The target was an EPS-associated transcriptional regulator of the MarR family, from Pseudomonadota.

Target sequence: MTGQEIQLRTLKLLEQNPHLSQRELSAELGVSLGKAHYVLKALVNMGWVKLDNFRRSDHKLGYAYLLTAKGIAEKADITVRFLARKQLEYEALREEIEQLKAEVSGVAGKSGRR

Starting minibinder sequence: MSEIKKELIKLLLQGIEDEDELAREVEKIVRKYPNASPADQLFAGVVVESYLIVLRVRKAAENGDSPEEILALLQ

Backbone model:
């Protein structure tokens, strides 16, 4: 999983659950707790995420990881670029499969040599 | 499938951040393929529009717009 993929998945998880703990993030990403901590800290340091207090006053204050304006923008950029790259990969794979299908059908040696 | 799709995707992956420059480069590619199928033209339009929205969202963030205002641009 690339660094941009980890960033995107983390931003999506925090957008869905701003109260996600580092342990929960570790489990969702399938990475060590130390890696999850590093990723969260990096996102905060880059200004993509900020740590804020709970609005709810239970008996304890919790913390929330909220996407900043910059974080929302970067998430959108990563999403569009990732989709674009995957579409190129899909087209290349589809073309390869079509070539292999033609070879299996035995057409390549007769009239389908074009 | 189509060459127009591949060229537009490759253009977007170059990371042009100036809207007017991106629009000019998209226009050049579109003119090269006047016979692109309607499906390929629609796909190309959606991809380009998505990235133009990303550029506008980045500009709004740089200008200090709130997260709520920026999310509205993505809707």
């Amino acid at each position: 999983m690339t660094g941009q993929e980890i960033q995107l998945r983390t931003l999506k998880l925090l957008e869905q659950n701003p109260h996600l703990s580092q342990r929960e993030l570790s489990a969702e990403l399938g990475v060590s707790l130390g890696k999850a901590h590093y990723v969260l800290k990096a996102l905060v340091n880059m200004g993509w995420v900020k740590l804020d207090n709970f609005r709810r006053s239970d008996h304890k204050l919790g913390y929330a990881y909220l996407l900043t304006a910059k974080g929302i923008a970067e998430k959108a950029d990563i999403t569009v670029r990732f989709l674009a790259r995957k579409q190129l990969e899909y087209e290349a794979l589809r073309e390869e499969i079509e070539q292999l299908k033609a070879e299996v059908s035995g057409v390549a040696g007769k009239s389908g040599r074009r | 499938m189509s060459e127009i799709k591949k060229e537009l995707i490759k253009l977007l992956l170059q990371g042009i951040e100036d809207e007017d420059e991106l629009a000019r480069e998209v226009e050049k590619i579109v003119r090269k393929y006047p016979n692109a199928s309607p499906a390929d033209q629609l796909f190309a339009g959606v991809v380009v529009e998505s990235y133009l929205i990303v550029l506008r969202v980045r500009k709004a963030a740089e200008n200090g717009d709130s997260p709520e205002e920026i999310l509205a641009l993505l809707q």

All complexes were modeled, and all binding outcomes were predictions drawn from them rather than measurements.

The first step changed the binder from K to Q at position 6 and V to L at position 54. K6, in helix 1, had formed a salt bridge with target E95, while V54, in helix 3, had rested on target A76, D77 and V80. In silico, the pair lowered affinity relative to the start. The variant could not be placed reliably, leaving the cause open.

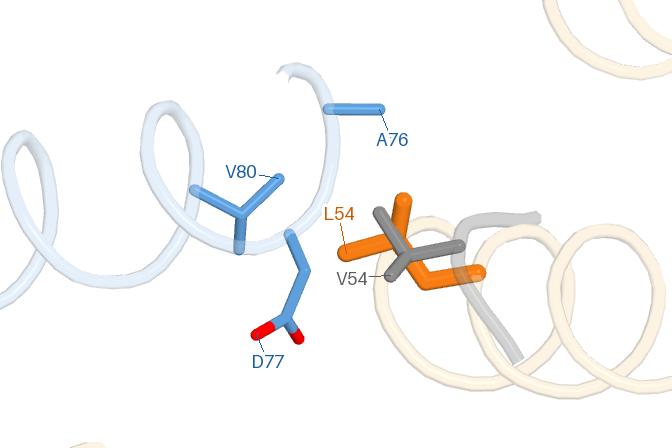
V to L at position 54 near target A76, D77 and V80, with the old side chain gray, the new one orange and target residues blue. Only one of the repeated predictions is pictured each time, with dashes for its possible hydrogen bonds; the description keeps to bonds found in a majority of the models.

Step 2 substituted I to L at position 9 in helix 1, which had touched target A84 and L88. Predicted engagement of the target intensified, and this variant became the current lead. L9 kept both contacts and added target Q87, which binder F43 released. Binder K10 and L13 also picked up target L88 and A84, respectively. Leucine's branching farther from the backbone probably let the helix settle better.

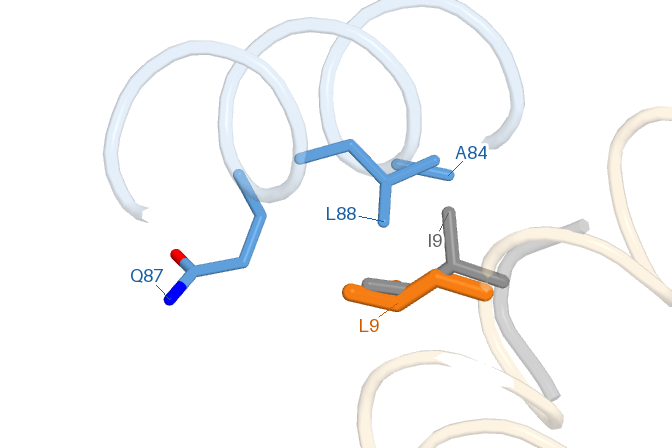
I to L at position 9, with target A84, Q87 and L88.

Step 3 tried L to Y at position 71 in helix 4, where leucine had met target I72. The change helped modeled binding and was carried forward. Y71 retained that contact and also lay against target E15, hydrogen bonding to it. Tyrosine seemed to suit a spot where nonpolar surface bordered an acid.

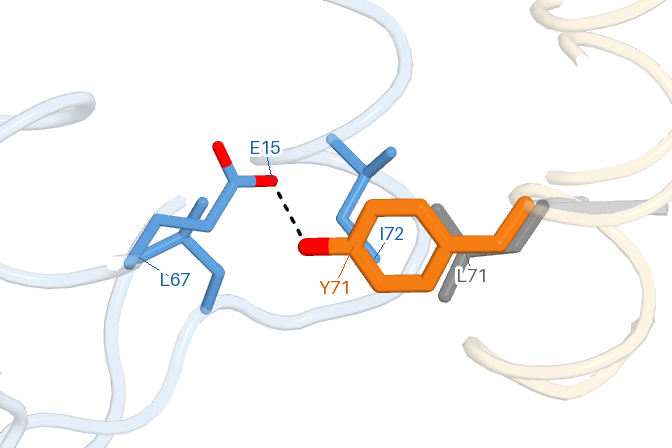
L to Y at position 71, with target E15, L67 and I72.

Step 4 combined L to M at position 12 with L to E at position 13. Both helix 1 leucines had touched target A84, and L13 also reached target R81 and R85. The pair made predicted binding weaker. M12 shifted to target V80 and R81, and E13 formed a salt bridge with target R85, but binder K6 and L9 lost contacts. The new charge pair may not have repaid the disturbed packing.

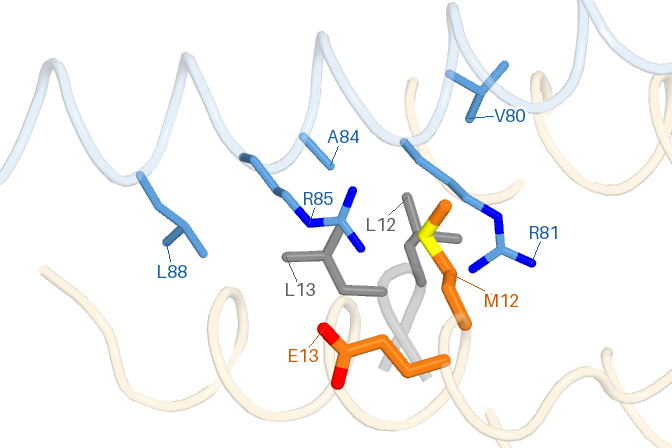
L to M at position 12 and L to E at position 13, with target V80, R81, A84 and R85.

Step 5 made two helix 3 substitutions, R to A at position 58 and A to L at position 61. R58 had formed salt bridges with target E74 and D77, and A61 had sat against target A69. Computed affinity fell sharply, and no dependable pose emerged. Lost charge pairing or crowding by leucine could each have contributed.

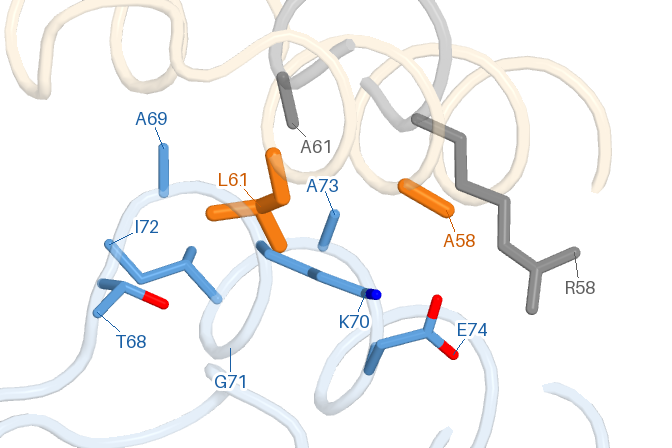
R to A at position 58 and A to L at position 61, laid onto the earlier pose beside target A69, A73 and E74.

Step 6 paired Q to M at position 14, which had grazed target R81, with V to I at position 54, over target A76, D77 and V80. Predicted engagement persisted essentially unchanged, so the current lead stayed. Both replacements reproduced the old contacts, suggesting that position 54 had room for one extra carbon.

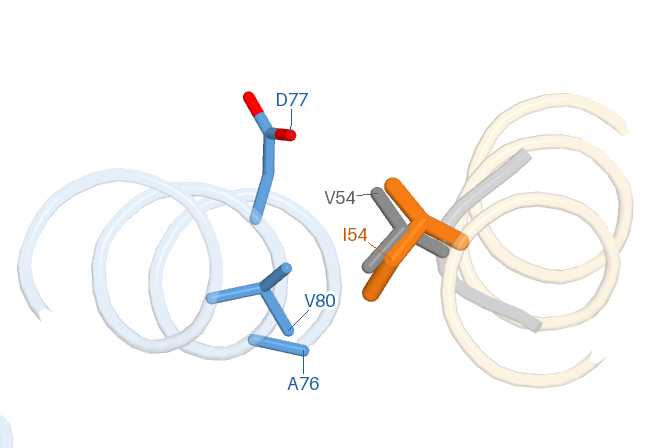
V to I at position 54, with target A76, D77 and V80.

Step 7 repeated V to I at position 54, on that same patch, alongside L to V at position 9, which had spanned target A84, Q87 and L88. The combination hurt modeled binding. I54 held its contacts, whereas V9 no longer reached target Q87. Since I54 had appeared harmless in step 6, the shorter valine was the likelier cause.

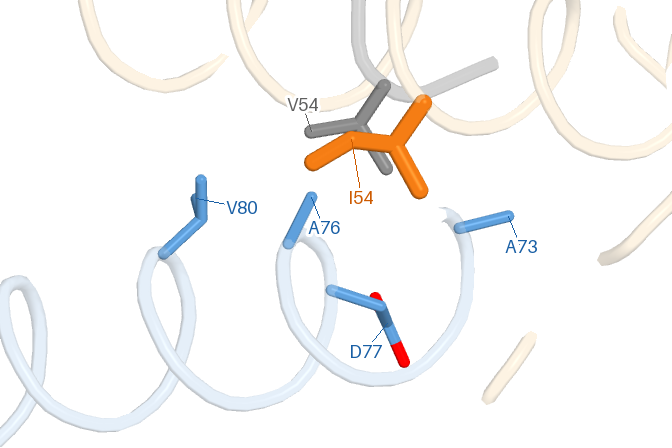
V to I at position 54, with target A73, A76, D77 and V80.

Step 8 introduced L to N at position 9 and P to Y at position 67. L9 had covered target A84, Q87 and L88, while P67, in helix 4, had skimmed target L67, T68, A69 and I72. Together they made predicted binding far weaker, with no trustworthy pose. A polar amide probably suited the leucine site poorly, though removing proline may also have mattered.

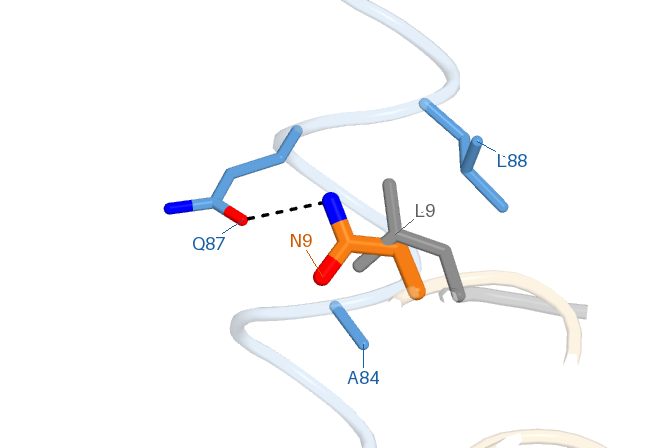
L to N at position 9, with target A84, Q87 and L88.

Step 9 changed G to Q at position 15, a loop residue that had brushed target R81, and R to N at position 58, the partner of target E74 and D77. In silico, affinity dropped. The binder took a different pose, with Q15 making no lasting contact and N58 just reaching target L66. Losing the positive charge plausibly released helix 3, although the glycine's part was not isolated.

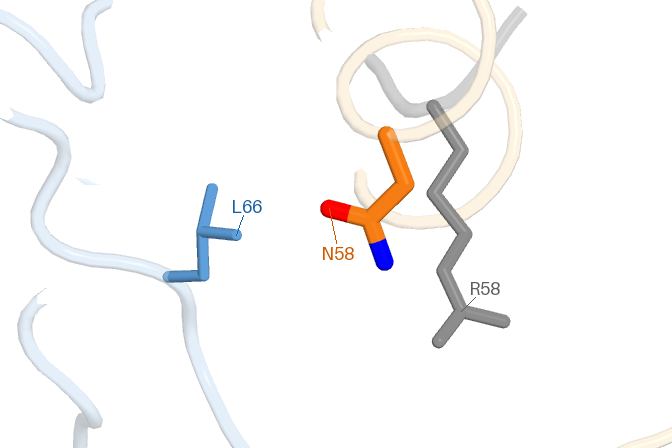
R to N at position 58 near target L66, with the earlier binder laid onto the variant's pose.

Step 10 tried R to K at position 58 and I to V at position 70. R58 had paired with target E74 and D77 but lay near the like-charged target R81, and I70, in helix 4, had touched target A69 and I72. Modeled engagement intensified, and both substitutions entered the current lead. K58 lay against target A73 and kept the salt bridge to D77, while V70 preserved the old contacts. Lysine may have eased repulsion, but the gain could not be assigned to either substitution alone.

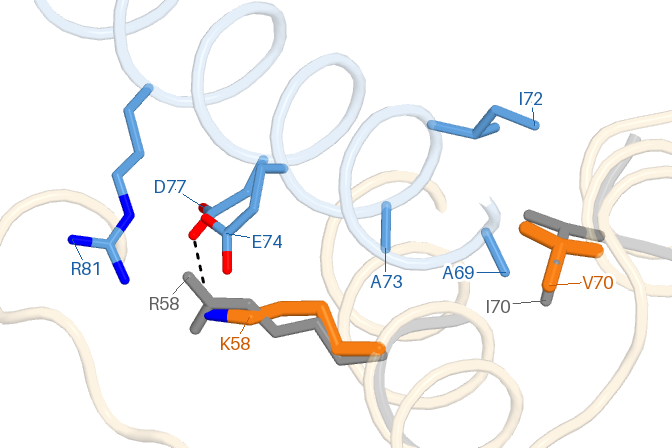
R to K at position 58 and I to V at position 70, with target A69, I72, A73, E74, D77 and R81.

Step 11 substituted P to I at position 67, which by then rested on target A69. The change hurt predicted binding. I67 touched target I72 instead, perhaps because this part of helix 4 sat differently without proline's ring.

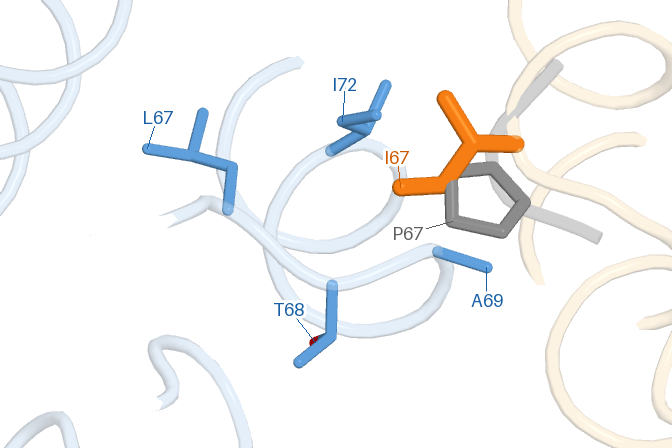
P to I at position 67, with target L67, T68, A69 and I72.

Step 12 changed L to V at position 12, which in the current lead only grazed target R81. This made computed binding about the same and was not kept. V12 touched target A84, and contacts shifted around binder M1, K5 and S50, with gains and losses apparently balancing.

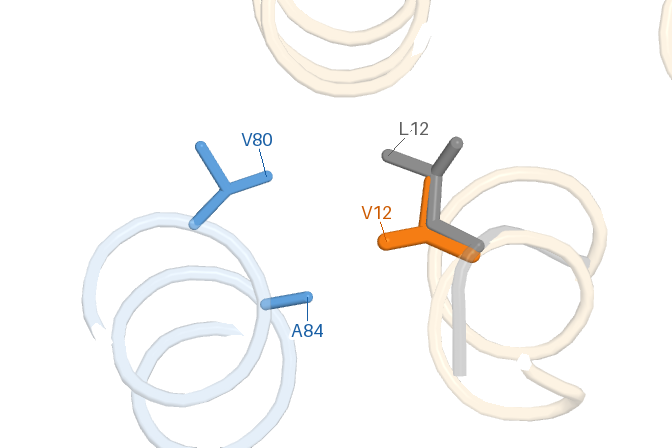
L to V at position 12, with target V80 and A84.

Step 13 tested P to G at position 67, against target A69. In silico, the substitution lowered affinity. G67 made only glancing contact with target A69 and I72, so glycine probably cost both packing and backbone rigidity.

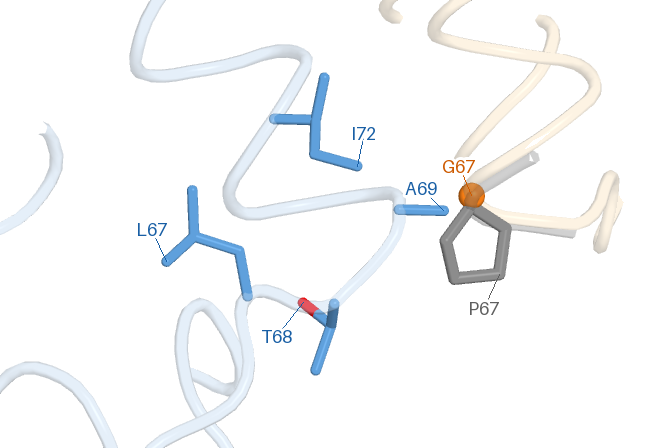
P to G at position 67, with target L67, T68, A69 and I72.

Step 14 tried P to L at position 67, at the same contact with target A69. Predicted engagement waned. The leucine lay against both target A69 and I72, so contacts did not explain the loss. Together with isoleucine and glycine, it pointed toward a role for proline's constrained backbone.

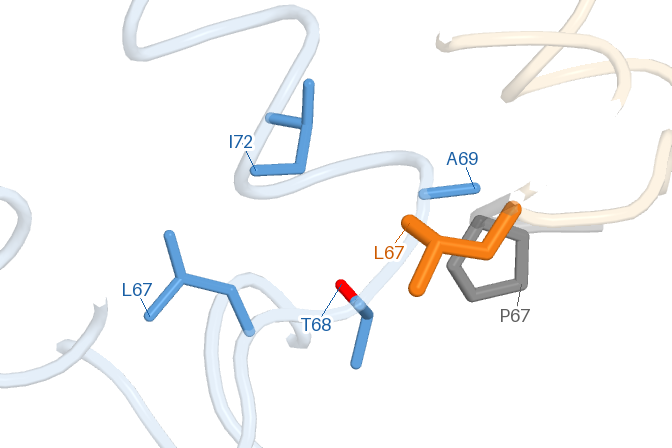
P to L at position 67, with target L67, T68, A69 and I72.

Step 15 substituted V to F at position 54, where valine had met target A76, D77 and V80. The change hurt modeled binding severely, and the binder found no convincing placement. A site that had accepted valine and isoleucine was probably too tight for an aromatic ring.

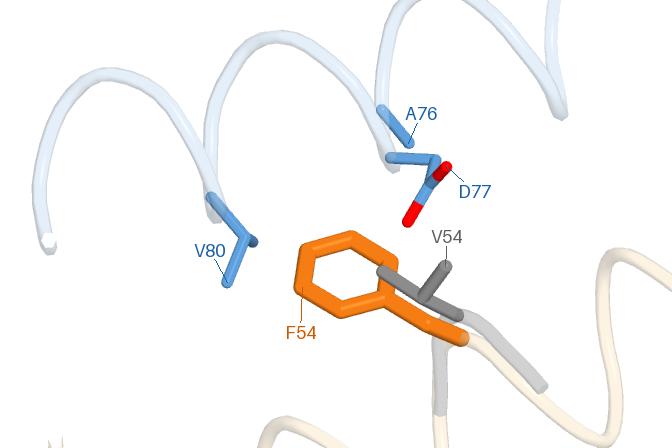
V to F at position 54, with target A76, D77 and V80.

Step 16 combined L to A at position 13 with V to A at position 57. L13 had touched target R81, A84 and R85, and V57, in helix 3, had touched target A73. The pair made predicted binding stronger and joined the current lead. A13 kept only target R85, and A57 stayed on target A73. Binder L12 took over target V80 from V54, and binder V70 gained target A73. Smaller side chains may have let the helices seat more closely, though neither was tested alone.

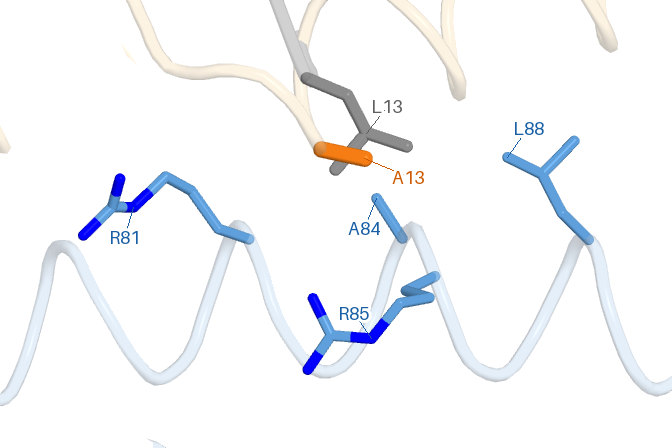
L to A at position 13, with target R81, A84, R85 and L88.

Step 17 changed K to I at position 58, where lysine had touched target A73 and formed a salt bridge with D77. In silico, affinity fell steeply. The binder adopted another pose, with I58 merely brushing target L66. This single substitution supported the inference that a long, positive side chain here held the binder in register.

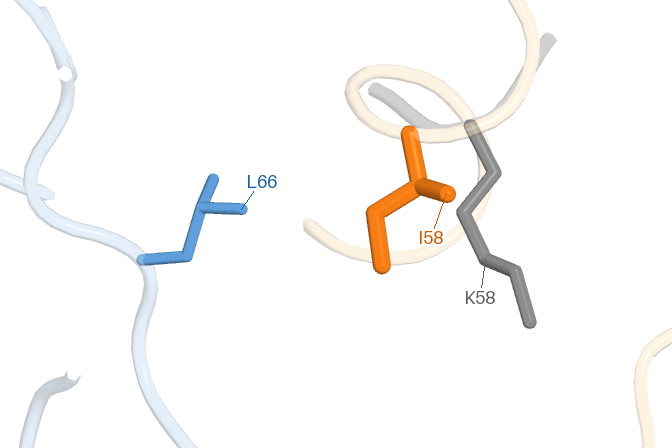
K to I at position 58 near target L66, with the earlier binder laid onto the variant's pose.

Step 18 paired K to R at position 10, which had leaned on target L88, with S to A at position 50, a helix 3 site then lacking consistent contact. Predicted engagement remained much the same, and neither was kept. R10 still met target L88 and A50 stayed uninvolved, which likely explained the tolerance.

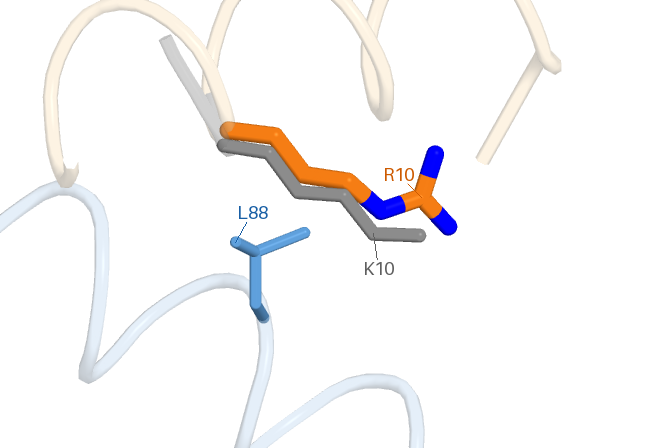
K to R at position 10, with target L88.

Step 19 introduced L to I at position 12, which had touched target V80 and A84, and K to L at position 58, which had engaged target A73 and D77. The changes greatly hurt modeled binding. The pose altered, bringing I12 to target A69 and I72, and L58 to target L66. As in step 17, loss of the salt bridge was the probable cause, though I12 may have contributed.

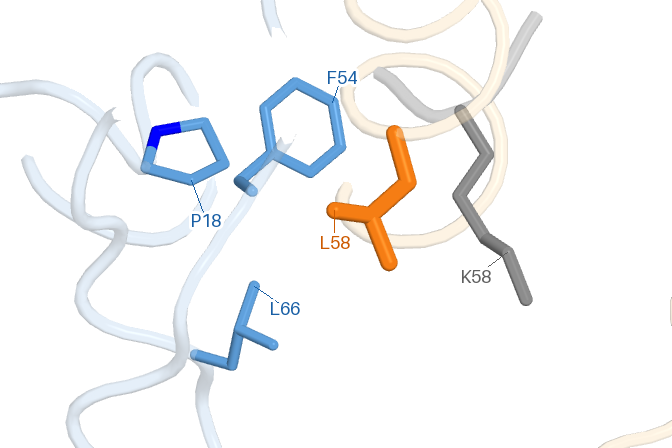
K to L at position 58 near target P18, F54 and L66, with the earlier binder laid onto the variant's pose.

The best design was the one from step 16, which had a confidently modeled interface and was predicted to bind far better than the start. It carried the new residues L9, A13, A57, K58, V70 and Y71.

Final sequence: MSEIKKELLKLLAQGIEDEDELAREVEKIVRKYPNASPADQLFAGVVVESYLIVLRAKKAAENGDSPEEVYALLQ

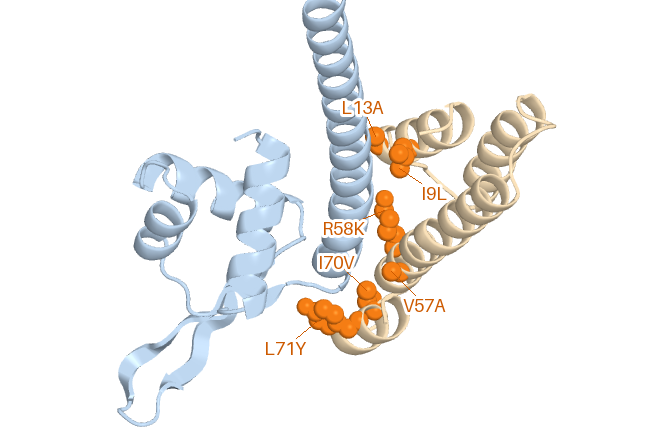
The final complex, with the target pale blue, the binder pale orange and side chains that differ from the start as orange spheres.

Overall, the predictions favored compact nonpolar side chains along the target's helical face from A69 to L88, held in place by a few polar contacts. On the binder, that meant leucine at position 9 against target A84, Q87 and L88, valine or isoleucine at 54 against target A76 and D77, and a positive residue at 58, lysine in the best design, paired with target D77. They also favored proline at 67 beside target A69 and tyrosine at 71 reaching target E15 and I72. Alanines at 13 and 57 and valine at 70 had support only from paired substitutions.

The predictions argued most clearly against removing the charge at binder position 58, placing an aromatic ring at 54 or replacing proline at 67. With less certainty, they also disfavored a shorter or polar residue at 9 and leucine at 54.